The target is an effector-binding domain-containing protein from Alphaproteobacteria.

Target sequence: MTEYKMVTVEPAAYLYEERTCSMDPKCISEAMGSAFQSVASFIADKEITSAGNPLAVYVTFDPDKMPFRAGFVVSEEDARKAKGDVKCDVLPDGDVLNFVHRGPYAMLRDSYVAMMKHLEVKGMSVGMPSWEIYLNDPSTVASEADLETDVYVTVA

Starting minibinder sequence: QLFFLEDAMKIFDGEDEKAARKVLKESPLPHAFKFIAAVGSFELGEDAEEVKERIRRLLKEVPEEDKDFRRLLEIALEEIEKRAQ

All structures and outcomes here are computed predictions, not laboratory measurements.

Problem: Glu6, in the binder's first helix, rests against the target's Met23. What does E6S do?

Solution: Predicted affinity is essentially unchanged, and the starting design remains the current lead. Ser6 only grazes Met23, which suggests that the longer glutamate adds little here.

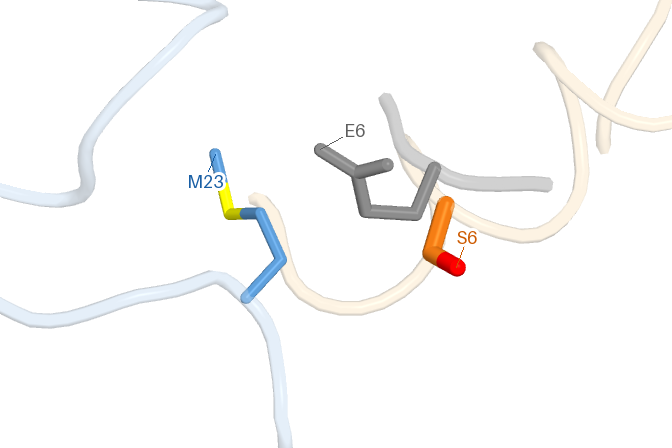
E6S beside target Met23, with the old side chain in gray, the new one in orange and the target in blue. Each close-up shows one of several predicted models, with close polar atoms joined by dashes; only those that persist from model to model count as bonds in the text.

Problem: The binder's Leu2, in helix 1, packs against target Met23, Phe61 and Met66, and its Ile36, in helix 3, also meets Phe61. How does L2N/I36V fare?

Solution: This mutant is predicted to bind worse and is dropped. It cannot be placed on the target with confidence, so its contacts are unknown. Both substitutions remove nonpolar surface, a plausible cause, but neither can be singled out.

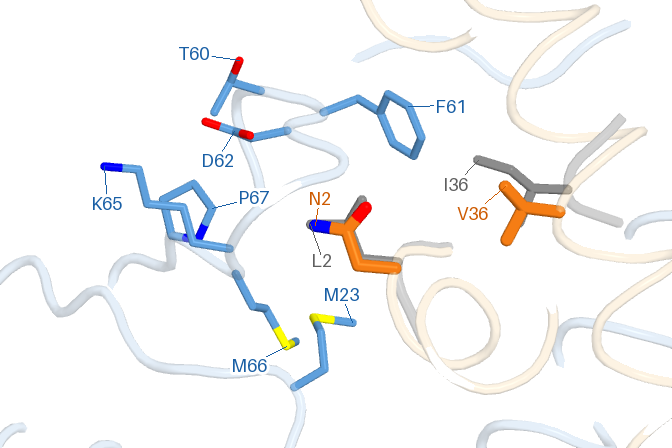
L2N/I36V, shown with target residues including Met23, Phe61 and Met66.

Problem: Gln1, at the binder's N-terminus, hydrogen bonds to the backbone of target Gly127 and lies against Ser130. What follows from Q1M?

Solution: Predicted affinity rises, and Q1M joins the current lead. Met1 packs against target Tyr58, Tyr112 and Ser130, while its backbone hydrogen bonds to Glu132. A flexible, nonpolar side chain probably suits these aromatic rings better than an amide does.

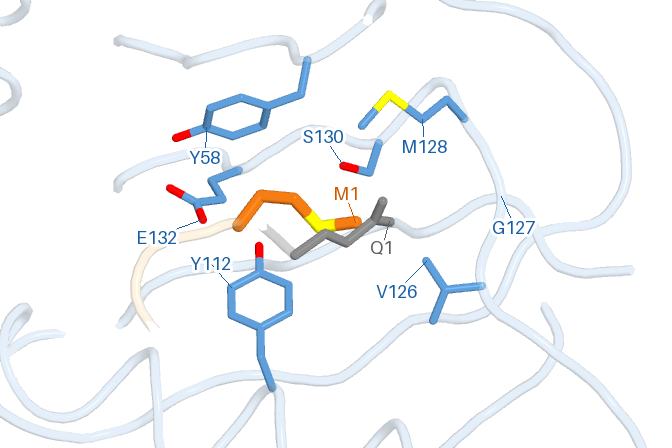
Q1M among target residues including Tyr58, Tyr112, Gly127, Ser130 and Glu132.

Problem: With Met1 in place, what happens when E6S shortens the binder's Glu6, which lies against target Met23?

Solution: Predicted affinity rises sharply, and the substitution is kept. Ser6 touches Met23 and hydrogen bonds to its backbone, while binder Leu2 gains contacts with target Cys21, Ile28 and Met32. The small serine may let helix 1 settle more snugly. Since E6S is neutral in the starting design, its value appears to depend on Met1.

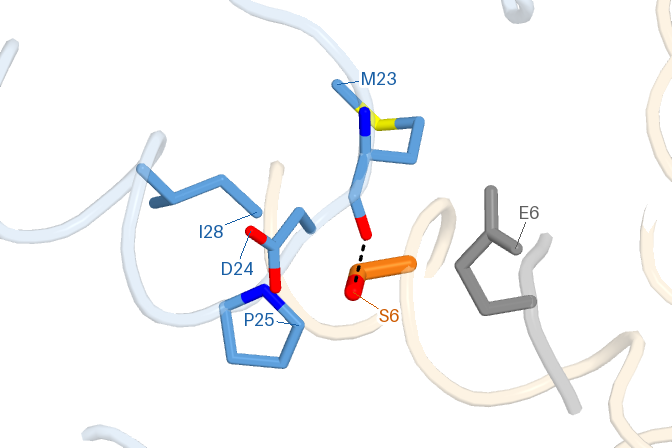
E6S with target Met23, Asp24, Pro25 and Ile28.

Problem: Binder Leu2 now sits among target Cys21, Ile28, Met32, Tyr58, Met66 and Phe68. What is the effect of L2D?

Solution: The mutant is predicted to bind far worse, so leucine stays. Of those partners, Asp2 retains only Ile28 and Met66. It probably underfills the hydrophobic pocket, where burying a charge is also costly.

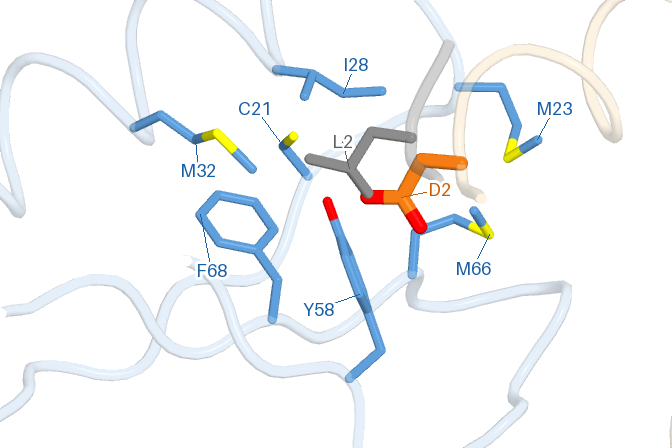
L2D amid target residues including Cys21, Ile28, Met32, Tyr58, Met66 and Phe68.

Problem: In binder helix 3, Phe33 contacts target Phe61, Met116 and Val126, while the binder's Gly40 just brushes target Val113. What comes of F33L/G40F?

Solution: Predicted affinity falls steeply, and neither substitution is kept. Leu33 has the same partners and Phe40 reaches target Arg109 and Val113, but binder Leu44 loses its contact with Arg109. The new ring may crowd its neighbors, or leucine may fill its site less well; the pair cannot distinguish these explanations.

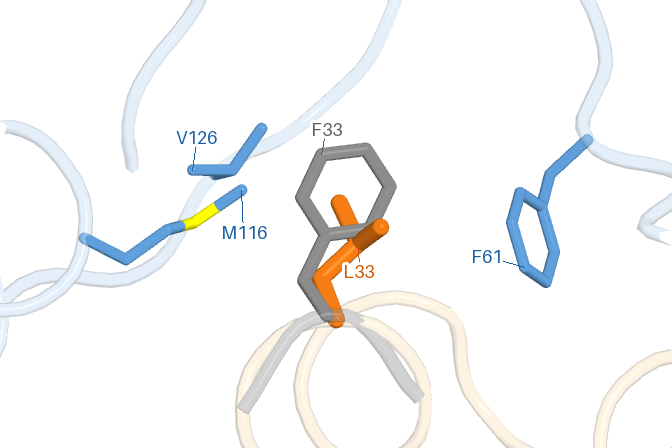
F33L with target Phe61, Met116 and Val126.

Problem: Binder Phe3, in helix 1, lies against target Ile28, Tyr105 and Ala106, and binder Ser41, in helix 3, skims target Val113. How does F3Y/S41N compare with the current lead?

Solution: The pair is predicted to diminish binding and is set aside. Tyr3 keeps the same partners, Asn41 only grazes target Val113 and Lys117, and binder Leu44 loses target Arg109. These small changes do not clearly explain the result.

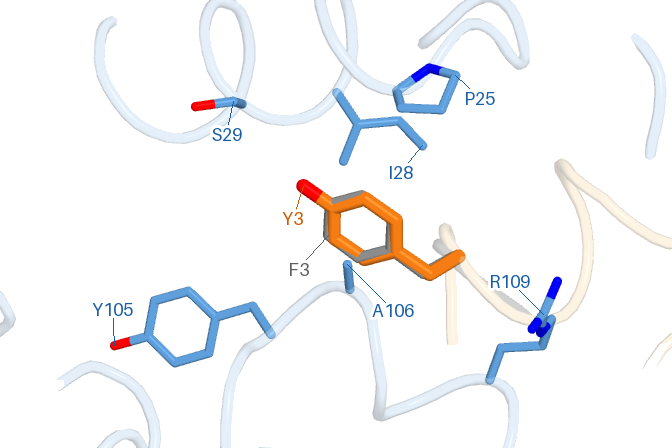
F3Y near target residues including Ile28, Tyr105 and Ala106.

Problem: Binder Leu2 occupies its hydrophobic pocket, and binder Leu44, in helix 3, leans on target Arg109, Asp110 and Val113. What does L2M/L44H do?

Solution: Predicted affinity falls a long way, leaving the current lead in place. His44 hydrogen bonds to Arg109 and Asp110 but gives up Val113, and Met2 lacks leucine's contacts with target Cys21 and Met32. The new hydrogen bonds apparently do not make up for the lost packing, though either substitution could be responsible.

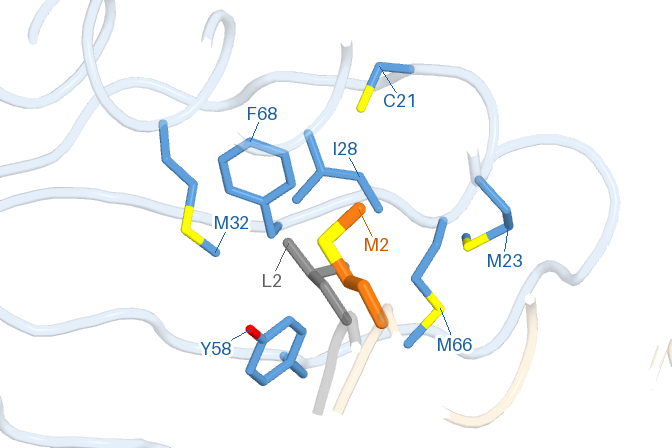
L2M with target residues including Cys21, Ile28, Met32, Tyr58, Met66 and Phe68.

Problem: Phe4, in binder helix 1, lies along a target helix at Arg109, Tyr112 and Val113. How does F4Q fare?

Solution: It is predicted to diminish binding greatly and is discarded. Gln4 hardly reaches Arg109, and the binder shifts, its Leu2 leaving target Cys21, Ile28 and Met32 for Tyr112 and Met116. The phenyl ring likely helps hold helix 1 in position.

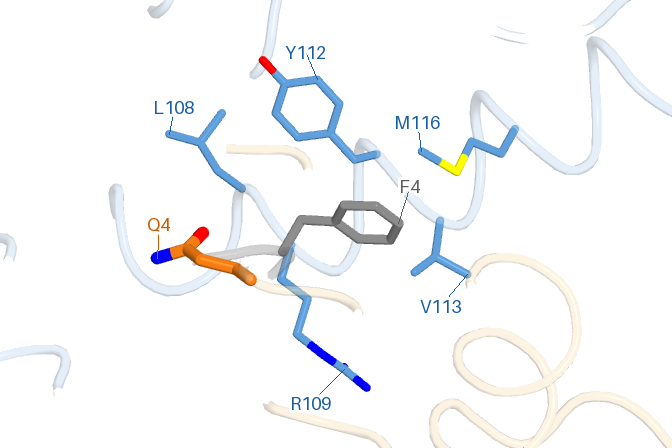
F4Q facing target Leu108, Arg109, Tyr112, Val113 and Met116.

Problem: Binder Phe3 still contacts target Ile28, Tyr105 and Ala106. What does F3Y do on its own?

Solution: This mutant is predicted to bind better and becomes the current lead. Tyr3 holds those contacts and adds target Pro25, probably because the hydroxyl extends the ring's reach. The comparison points to S41N as the liability in F3Y/S41N.

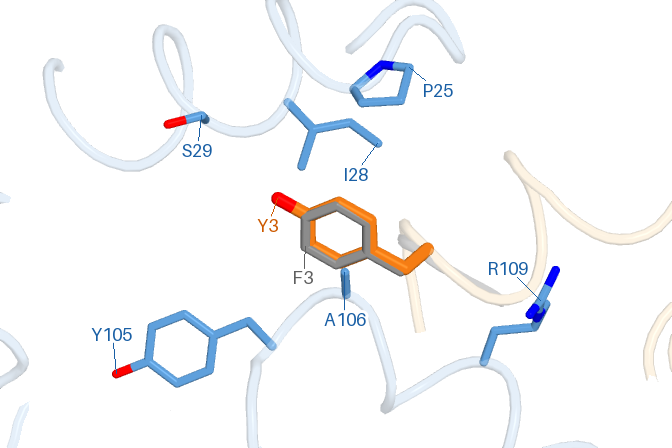
F3Y with target residues including Pro25, Ile28, Tyr105 and Ala106.

Problem: Ala37, in binder helix 3, touches target Met116. What is the effect of A37N?

Solution: Predicted affinity falls sharply, so alanine stays. Asn37 contacts target Val113 as well as Met116, while binder Met1 loses target Met128. An amide pressed between nonpolar side chains probably sheds water without finding replacement hydrogen bonds.

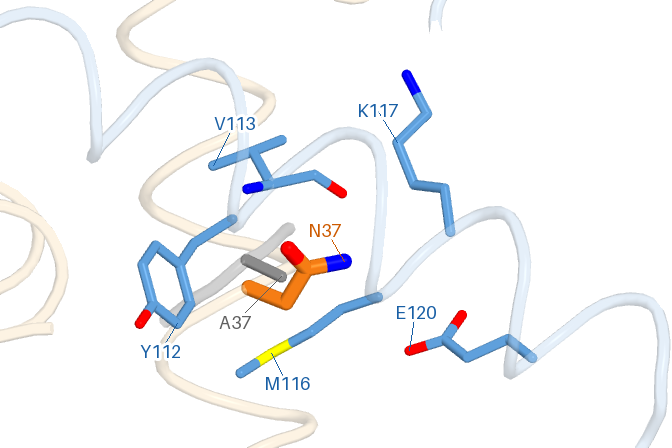
A37N opposite target Tyr112, Val113, Met116, Lys117 and Glu120.

Problem: In the current lead, Phe4 rests on target Tyr112 and Val113. What happens with F4D?

Solution: The mutant is predicted to bind much worse and is not kept. Asp4 touches target Met23 and Arg109 in a shifted pose, in which binder Met1 loses target Tyr112 and binder Leu2 loses target Ile28. As with glutamine, the likely cause is the missing ring, and the nearby arginine does not appear to compensate.

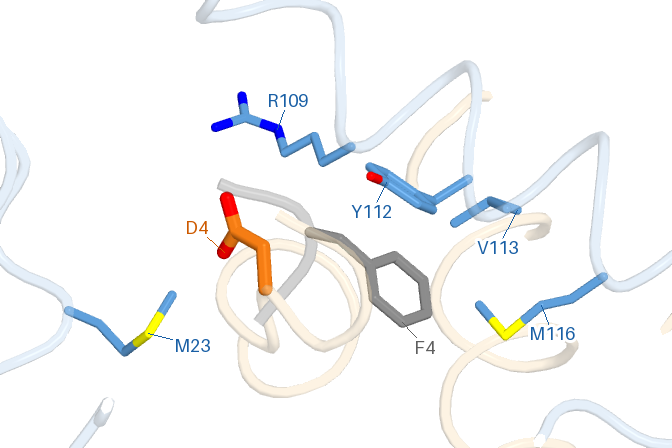
F4D with target Met23, Arg109, Tyr112, Val113 and Met116.

Problem: Binder Leu5, in helix 1, meets target Phe61 and Met66. Binder Arg21, in helix 2, contacts target Met23, Pro63 and Asp64 and hydrogen bonds to the Pro63 backbone. What comes of L5I/R21E?

Solution: The pair is predicted to boost binding, and both substitutions carry forward. Ile5 adds Met23 to its partners. Glu21 loses the hydrogen bond and sits near the like-charged Asp64, but binder Lys18 gains a salt bridge to that aspartate. The added packing and salt bridge may outweigh the repulsion, though neither substitution can be credited alone.

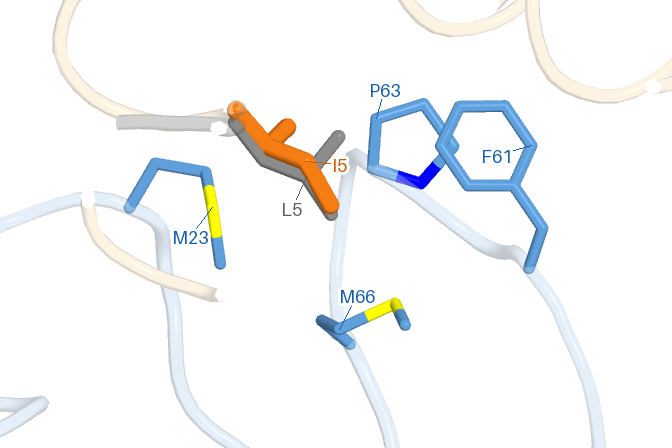
L5I with target Met23, Phe61, Pro63 and Met66.

Problem: Binder Ala37 still rests on target Met116. How does A37N fare alongside Ile5 and Glu21?

Solution: Once more predicted affinity falls steeply, and the mutant is dropped. Asn37 again meets target Val113 and Met116, while binder Tyr3 loses target Tyr105. The same result in two backgrounds suggests that asparagine is too large or too polar for this spot.

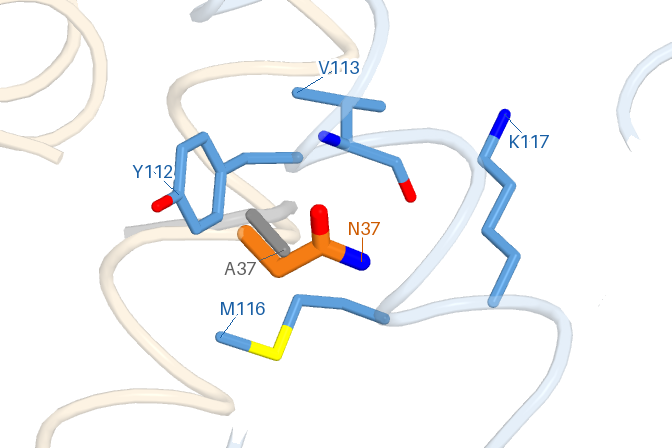
A37N beside target Tyr112, Val113, Met116 and Lys117.

Problem: Leu29, in binder helix 3, nestles against the target's loop residues Phe61, Val126 and Gly127. What does L29P do?

Solution: It is predicted to diminish binding severely, so leucine is retained. Pro29 makes no lasting contact with the target, and binder Pro30 loses target Ser125. Proline probably cannot span the two loops, and its rigid backbone may also disturb the helix.

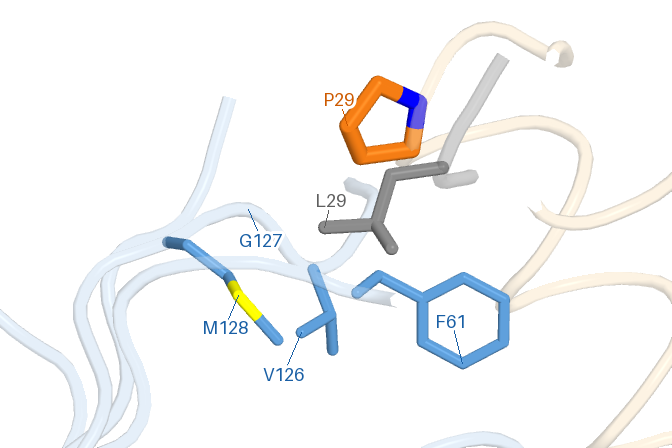
L29P with target Phe61, Val126, Gly127 and Met128.

Problem: Binder Ala38, in helix 3, has no consistent target partner, while binder Glu46, in a loop, forms a salt bridge with target Lys117. How does A38Y/E46D compare?

Solution: Predicted affinity holds about level, and the current lead stands. Asp46 preserves the salt bridge and Tyr38 merely brushes target Glu120, which likely leaves the interface much as it is.

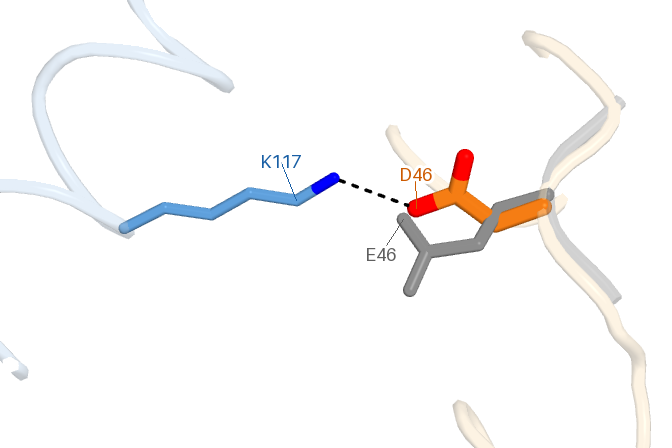
E46D beside target Lys117.

The best design overall carries Q1M/F3Y/L5I/E6S/R21E. It is predicted to bind far better than the starting design, with a confidently modelled interface.

Final sequence: MLYFISDAMKIFDGEDEKAAEKVLKESPLPHAFKFIAAVGSFELGEDAEEVKERIRRLLKEVPEEDKDFRRLLEIALEEIEKRAQ

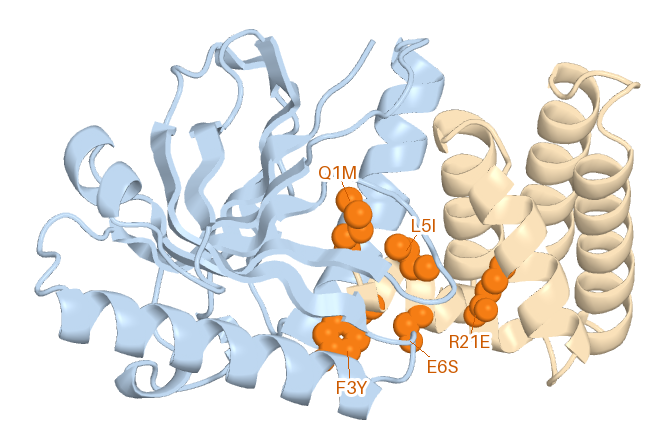
The whole final complex, with the target in pale blue, the binder in pale orange and side chains that differ from the start as orange spheres.

Against this target, the predictions favor a binder anchored by a largely hydrophobic N-terminal segment. They favor methionine at position 1 against target Tyr58 and Tyr112, and leucine at 2 in the pocket lined by target Cys21, Ile28, Met32, Tyr58, Met66 and Phe68. Tyrosine at 3 reaches target Pro25, and phenylalanine at 4 appears to steady the pose against target Tyr112 and Val113. With Met1 present, serine is preferred at 6, where it bonds to the backbone of target Met23. Isoleucine at 5 and glutamate at 21 are supported only as a pair.

Along binder helix 3, the predictions favor leucine at 29 between the target's loops and a small alanine at 37 against target Met116. The binder's Phe33, Gly40, Ser41 and Leu44 also seem worth keeping, though that evidence comes from double mutants. Modelled salt bridges to target Asp62, Asp64, Arg109, Lys117 and Glu120 accompany this packing, but none is tested in isolation. The predictions argue against aspartate at binder position 2, glutamine or aspartate at 4, proline at 29 and asparagine at 37, and more broadly against trading snug nonpolar contacts for polar groups.